An antibody against this site on a Pseudomonas phage tail protein faced a mixed chemical problem. Small and aliphatic helix side chains lay among lysines and carboxylates, beside an acidic loop, so covering the nonpolar surface also meant accommodating charges that prefer water.

Target sequence: MANQARGQRDYLLSVAAIRIAPLQDAADLDEATTAEVALLKKWKQYRVAVNRVPDQPDYPLSITWPVEPS

Starting Fv, numbered sequentially along each chain: VH: QVQLVQSGAEVRKPGASVTVSCKTSGYTFTEDLAVWVRQAPGQGLEWMGVIFPDDGETYFAQKFKGRVTLTRDTSTSTVFMELSSLRSDDTAIYYCAREKLFLFDGTLVSKVDFWGQGTLVTVSS VL: DIVMTQSPLSLPVTPGEAASISCRSSQSVVDLFGNSVLDWYLQKPGQSPQLLIYLASYRYTGVPHRFSGSGSGTEFTLKISRVEAEDVGVYYCMQKRARPTFGQGTKVEIK

Predicted complex (target, then binder):
């Protein structure tokens, strides 16, 4: 239960990192569109929420996984 | 019925500051962006800057950095643009507009779809 | 800054004729996902600008089908298949790929 939950969390963190990296680079270079900046903010919020899944009251028995940004 | 209603015309002397307000209604204020565009008499449109109303983050055209401040009041769904150190060539109509964020073919994009009525700011000695 | 160059700057037309306005960017206006981030606006005399076309080619809600946009990358065209009297005004392209910039405008008027 906890091992599967940690595995799922680590997977979702890796997906978020892949999605954030090019958006962050574009923002850092002042080359992002406003929509790309908005998407970067959503992915960062998602990544924080995923990282904090173990803080949920019924973890690991009942887990609410954050929903990916579109 | 999305609306952006701007404050009234302003007259200022060179060196002063001016604030234009933009009250929004008909949409969730924090979900979309607010853009400011100006137009000098007989001239084209000039993008000035944008504010993210949820966290207050702002971006500006290079020409306006240091003179423009964008703020918002989420409790009244209102955006404010302050232009300082006014010069005569700042005489223009100032527009606020909504930049709507939306999904298009699975990607996040935007469109500037609703505009305020414009506010004439006249700078003269 | 990305420079947007419109042509022509003035376009007198006879009602019922087609009109074509071009817009060229100094750099690509394609975002990280392949979208051409280029809009077209009409400003009728004495009015605020209104959105006609977004993402180079998609008509905004309520815009008549006589308006069409095309192009990608750095070259864009707005066409009006049959100009009507209500189409008089100044047309602007705007890129939103970077800090947004407008073209100079194209004044369409009835001759």
């Amino acid at each position: 239960m906890a091992n599967q939950a940690r595995g799922q969390r680590d997977y979702l963190l890796s997906v978020a990192a892949i999605r954030i990296a090019p958006l962050q680079d574009a923002a850092d270079l002042d080359e992002a569109t406003t929509a790309e900046v908005a998407l970067l903010k959503k992915w960062k919020q998602y990544r924080v929420a995923v990282n904090r899944v173990p803080d949920q009251p019924d973890y690991p028995l009942s887990i609410t996984w954050p929903v990916e940004p579109s | 019925q999305v609306q952006l209603v701007q404050s009234g015309a302003e007259v200022r002397k060179p060196g002063a500051s001016v604030t234009v307000s933009c009250k929004t209604s008909g949409y969730t204020f924090t979900e979309d962006l607010a853009v400011w565009v100006r137009q000098a008499p007989g001239q084209g449109l000039e993008w000035m800057g944008v504010i993210f109303p949820d966290d207050g983050e702002t971006y500006f055209a290079q020409k306006f950095k240091g003179r423009v401040t964008l703020t918002r009041d989420t409790s009244t769904s209102t955006v404010f643009m302050e232009l300082s150190s006014l010069r005569s060539d700042d005489t223009a109509i100032y527009y606020c507009a909504r930049e709507k964020l939306f999904l298009f073919d699975g990607t996040l994009v935007s469109k500037v779809d609703f505009w305020g009525q414009g506010t004439l700011v006249t700078v003269s000695s | 800054d990305i420079v947007m160059t419109q042509s022509p700057l003035s376009l007198p037309v006879t009602p019922g004729e087609a009109a074509s306005i071009s817009c060229r960017s100094s750099q690509s206006v394609v975002d990280l996902f392949g979208n051409s981030v280029l809009d077209w606006y009409l400003q009728k005399p004495g009015q605020s600008p209104q959105l006609l076309i977004y993402l180079a080619s998609y008509r905004y809600t309520g815009v008549p089908h006589r308006f069409s946009g095309s192009g990608s990358g750095t070259e864009f065209t707005l066409k009006i298949s049959r100009v009507e009297a209500e189409d008089v005004g100044v047309y602007y392209c705007m890129q939103k790929r970077a800090r947004p910039t407008f073209g100079q405008g194209t004044k369409v008027e009835i001759k």

All structures and effects on binding here were computed, not measured, and reflect a prediction model's assessment of the interface.

In the starting design, the first lead, VH F52, L101 and L108 covered the target helix from T34 to K41, while VH D55 and E57 formed salt bridges with target K41. VL L32 and F33 rested against target L23.

The first variant, VH L103H + VL F33W, ranked far worse than the start. VH L103 had contacted target S70, and VL F33 had covered target L23 and L39. A polar imidazole or a bulkier indole may have fitted poorly, but the model could not place the variant reliably.

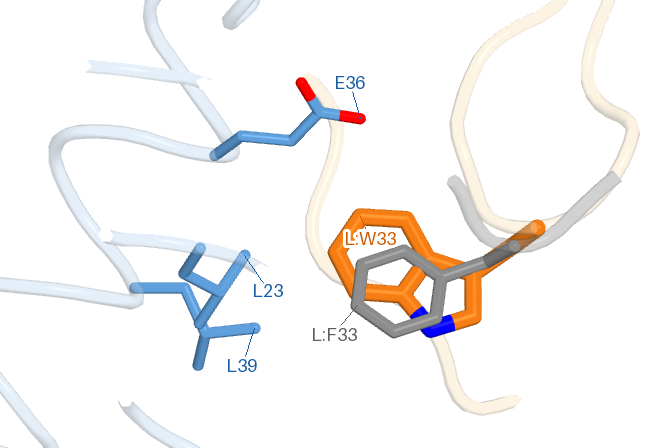
VL F33W is shown near target L23, E36 and L39, with the old side chain gray, the new one orange and target residues blue. The close-ups each come from a single predicted structure, whose polar contacts are dashed; the text goes by what most predictions agree on, which may be fewer bonds.

VL F33P + VL R99E was strongly disfavored by the calculation. It removed the ring from target L23 and L39 and reversed the charge that had paired with target D30. No dependable structure emerged to show which mattered.

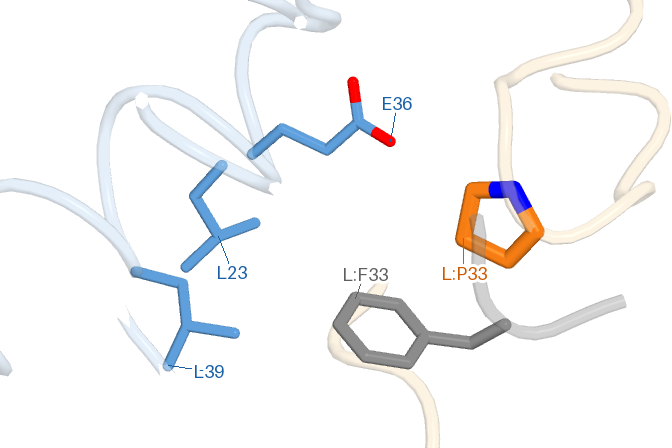
VL F33P is shown with target L23, E36 and L39.

VH F52R + VL K96T was predicted to be very harmful. VH F52 had spanned target T34, V37, A38 and K41, whereas VL K96 only grazed target T33. Arginine near target K41 could have been repelled, although the new geometry was uncertain.

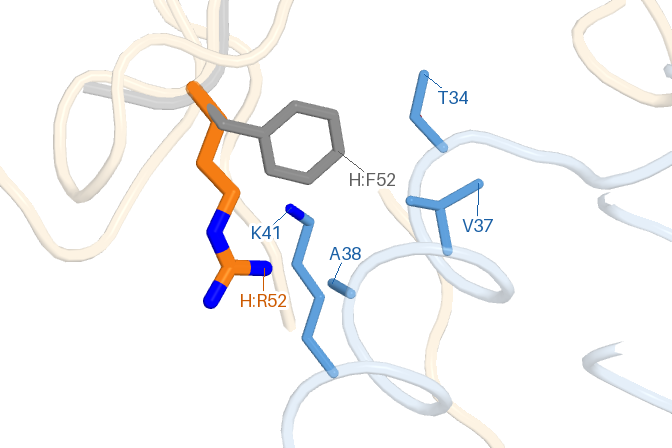
VH F52R is overlaid on the earlier pose, with target T34, V37, A38 and K41.

With VH F52A + VH L108F, the modelled interaction got much weaker. Alanine removed the broad CDR-H2 ring, while phenylalanine added bulk where leucine had fitted against target A35, A38 and L39. A cavity and crowding were both plausible, but the binding mode was unresolved.

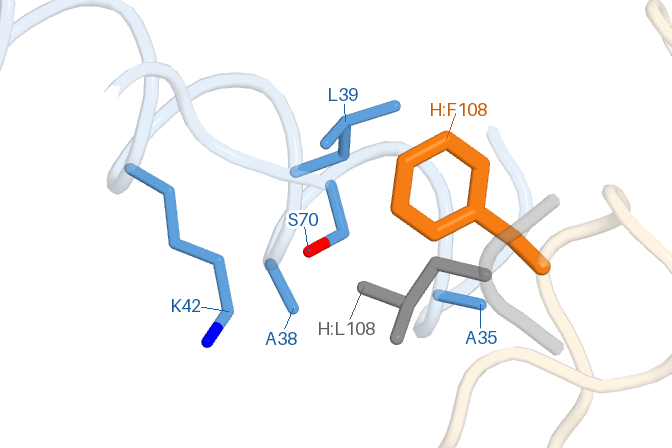
VH L108F is overlaid on the earlier pose, with target A35, A38, L39, K42 and S70.

VH Y59K + VL D31Y ranked far worse. The variant removed an acid from beside target E36, which should ease repulsion, but also gave up the tyrosine lying against target V37. Without a trustworthy complex, neither effect could be traced.

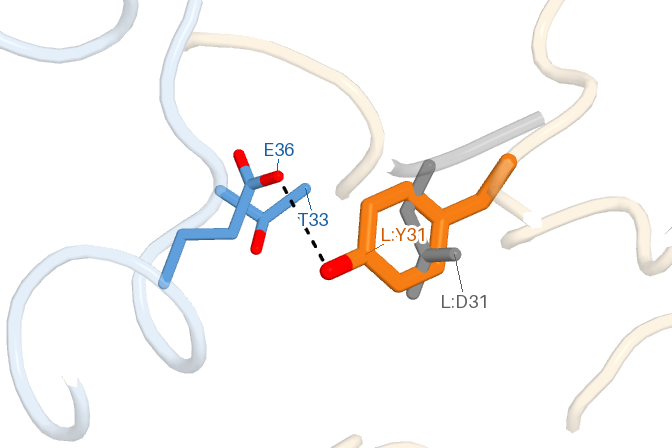
VL D31Y appears beside target T33 and E36.

The calculation disfavored VH L108E + VH S110T. VH E108 traded nonpolar contact with target A35, A38 and L39 for a salt bridge to target K42. VH T110 settled against target A35, which serine had only brushed, and VL L32 lost target L23. The new ion pair apparently did not repay the lost hydrophobic burial.

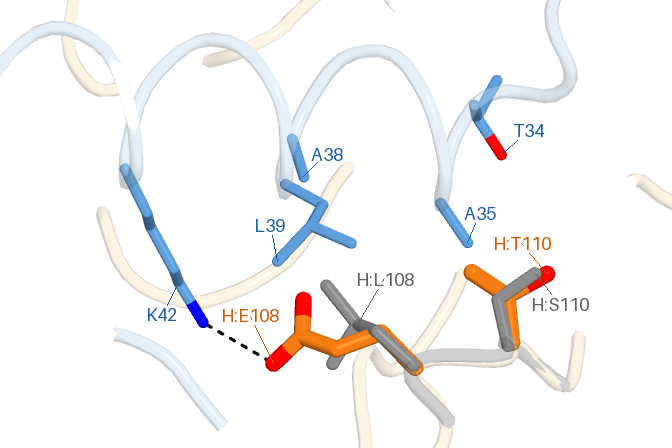
VH L108E + VH S110T is shown with target T34, A35, A38, L39 and K42.

VH L108I + VL L32M greatly weakened the modelled interaction. Isoleucine kept target A35 and L39 but lost A38. Methionine preserved the VL L32 contacts and added target P22, yet its neighbor VL F33 came off target L39. Even conservative mutations change shape, which may have disturbed the fit here.

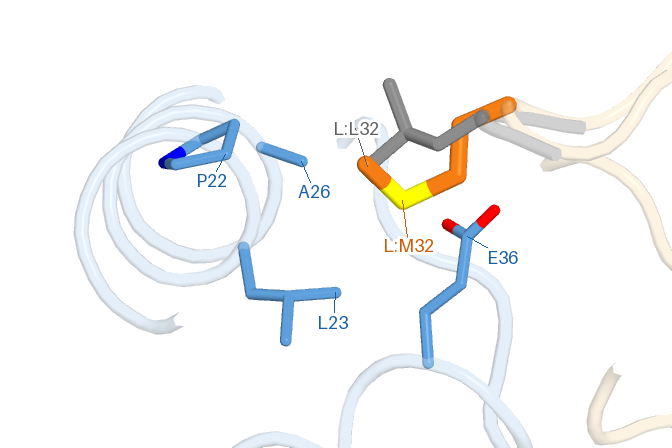
VL L32M is drawn among target P22, L23, A26 and E36.

VH E99H + VL R97K was predicted to do considerable harm. Both original residues had made hydrogen bonds, VH E99 to target T34 and VL R97 to the backbone of target E31. The replacements may have lacked the right geometry, though their placement remained unclear.

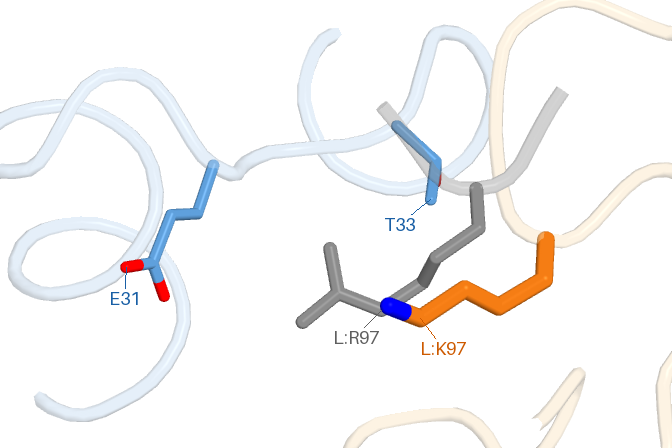
VL R97K appears with target E31 and T33.

VH L101I + VL K96H ranked far below the current lead. VH L101 had lain over target A35 and A38, and VL K96 had skimmed target T33. Branching nearer the backbone might suit those alanines poorly, but there was no reliable pose, and the histidine could also have been responsible.

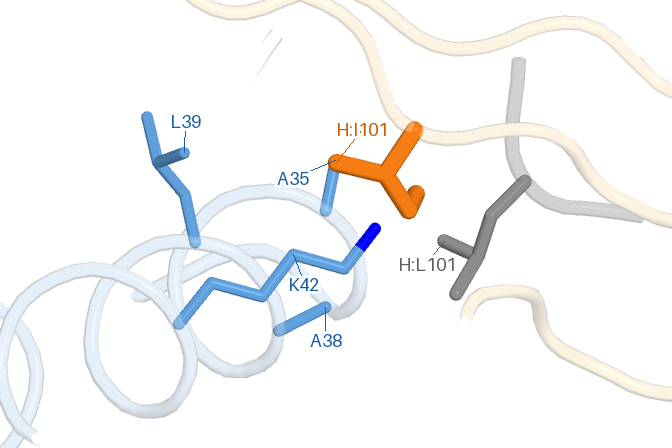
VH L101I is shown against target A35, A38, L39 and K42.

VL D31H + VL L32N was heavily disfavored. VL L32 had touched target L23 and E36, with a backbone hydrogen bond to the latter. Making it polar may have outweighed any relief from removing the neighboring acid, although the model found no convincing arrangement.

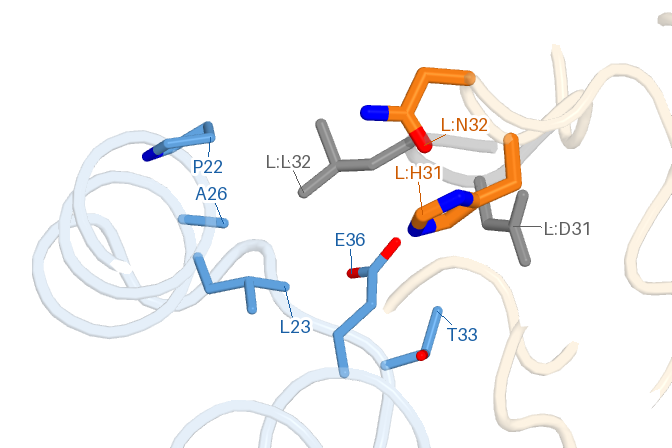
VL D31H + VL L32N is overlaid on the earlier pose, with target P22, L23, A26, T33 and E36.

For VH Y59F + VH E99R, the modelled interaction became far weaker. Phenylalanine retained the ring that had met target V37, whereas arginine replaced the hydrogen-bond acceptor for target T34 with a long cation. Arginine was the likelier culprit on chemical grounds, but the complex was too uncertain to confirm this.

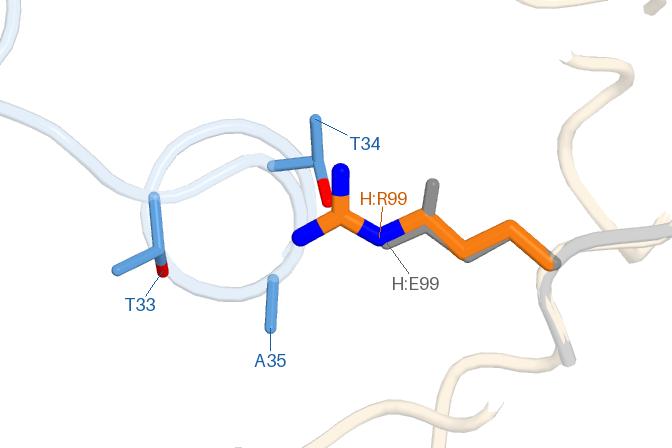
VH E99R is overlaid on the earlier pose, with target T33, T34 and A35.

VH L101P + VH L108E ranked much worse. Both leucines covering target A35 and A38 were gone, and proline may also have distorted CDR-H3. No credible docking resulted, and the starting design remained the current lead.

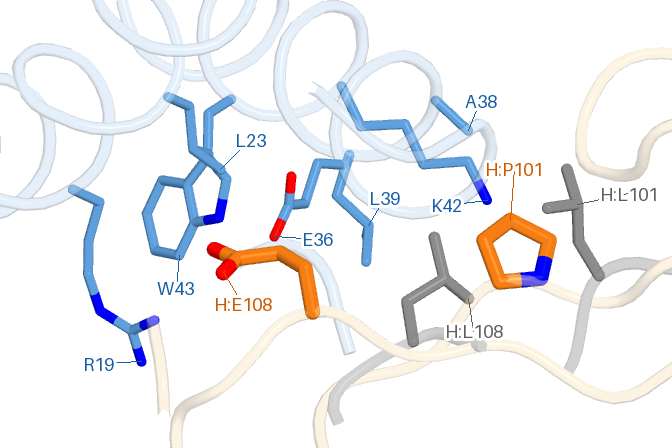
VH L101P + VH L108E is shown with target R19, L23, E36, A38, L39, K42 and W43.

VH D54E + VH L103T was predicted to be helpful and became the current lead. VH D54 had made no persistent contact, while the longer glutamate just reached target Q45. Threonine loosened the contact with target S70, and VL L32 slipped off target L23. These contacts did not explain the improvement.

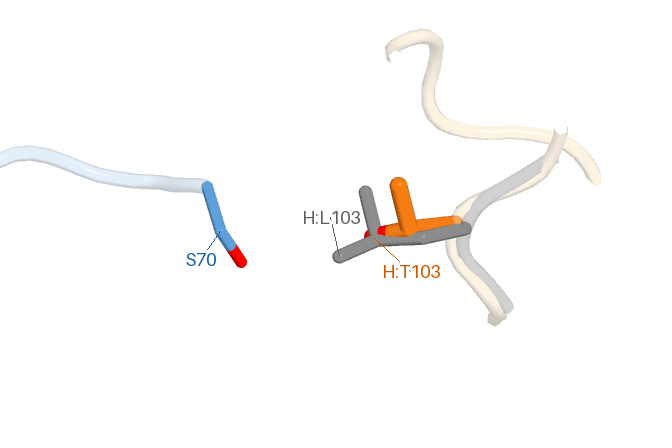
VH L103T is drawn beside target S70.

Added to that lead, VL K96M + VL R99P was favored by the calculation and carried forward. Methionine lightly brushed target T33 and T34, and proline gave up the salt bridge to target D30. VL A98 gained contact with target E31, while VL R97 lost its hydrogen bond there and VH L33 eased away from target T34. A reshaped CDR-L3 may have been worth more than its former polar contacts, though neither mutation was tested alone.

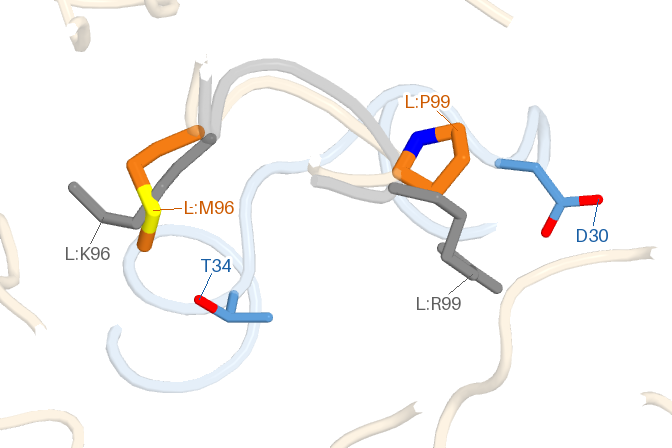
VL K96M + VL R99P appears with target D30 and T34.

VH L33Y + VH G106P ranked far worse than the current lead and was dropped. Tyrosine pressed against target T34 and hydrogen-bonded to its backbone, and proline grazed target S70 where glycine had made no lasting contact. However, VH F52 lost target V37, A38 and K41, suggesting that a local gain had displaced a more valuable contact.

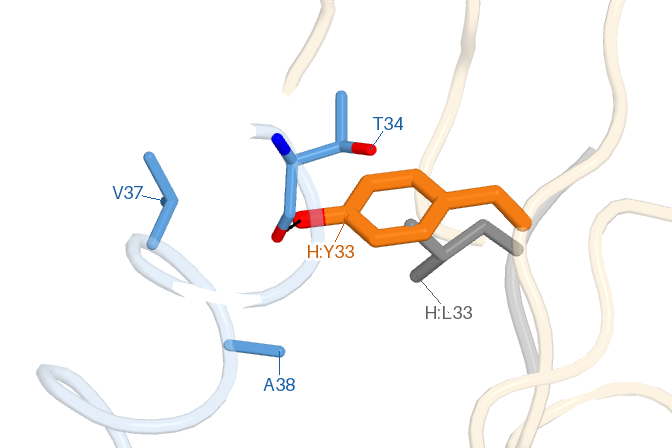
VH L33Y is shown with target T34, V37 and A38.

With VH T103F + VL A98P, the modelled interaction got stronger, and both were kept. Where threonine had scarcely reached target S70, phenylalanine lay against target L39, P69 and S70. Proline extended the alanine's contact with target E31 to A32 and T33, and VH F52 regained target T34. Either new ring could have helped by filling out the rim of the interface.

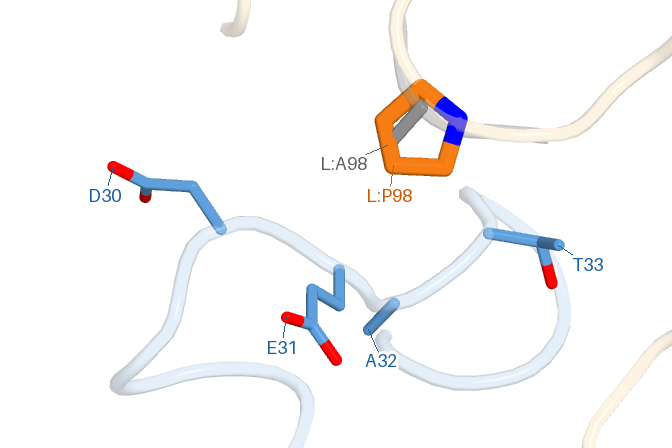
VL A98P is drawn along target D30, E31, A32 and T33.

This variant was the best overall and ranked far better than the start in predicted binding. It carried VH D54E + VH L103F + VL K96M + VL A98P + VL R99P.

Final Fv: VH: QVQLVQSGAEVRKPGASVTVSCKTSGYTFTEDLAVWVRQAPGQGLEWMGVIFPEDGETYFAQKFKGRVTLTRDTSTSTVFMELSSLRSDDTAIYYCAREKLFFFDGTLVSKVDFWGQGTLVTVSS VL: DIVMTQSPLSLPVTPGEAASISCRSSQSVVDLFGNSVLDWYLQKPGQSPQLLIYLASYRYTGVPHRFSGSGSGTEFTLKISRVEAEDVGVYYCMQMRPPPTFGQGTKVEIK

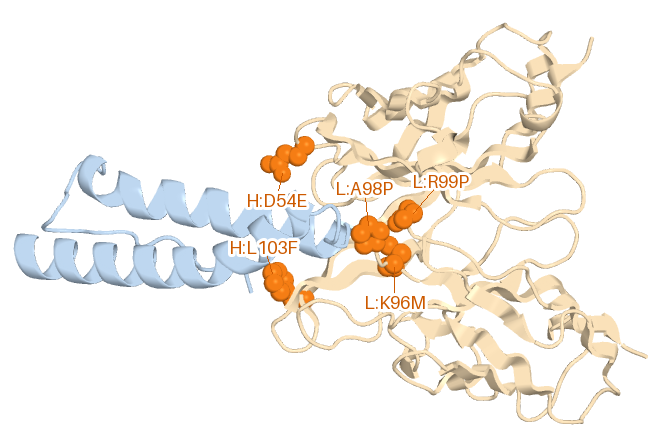
The whole final complex is shown with the target pale blue, the binder pale orange and side chains that differ from the start as orange spheres.

The predictions favored a closely fitted nonpolar cover for the target helix: aromatics at VH 52 and 59, leucines at VH 101 and 108, and VH V50 against target T34. Acids supplied the polar anchors, with VH D55 and E57 pairing with target K41 and VH E99 hydrogen-bonding to target T34. Hydrophobic VL L32 and F33 covered target L23, with the ring also reaching L39. At the rim, the preferred design placed an aromatic at VH 103 against the target's C-terminus and a proline-rich, less cationic CDR-L3 along target E31 to T33.

The calculation disfavored variants that put charge into the nonpolar cover, altered the shape of its leucines, or gained a polar bond at the expense of packing. VL D31 remained near target E36 despite their like charges, as both variants replacing it ranked far worse. Because the mutations came in pairs, these preferences applied more firmly to combinations than to any single residue.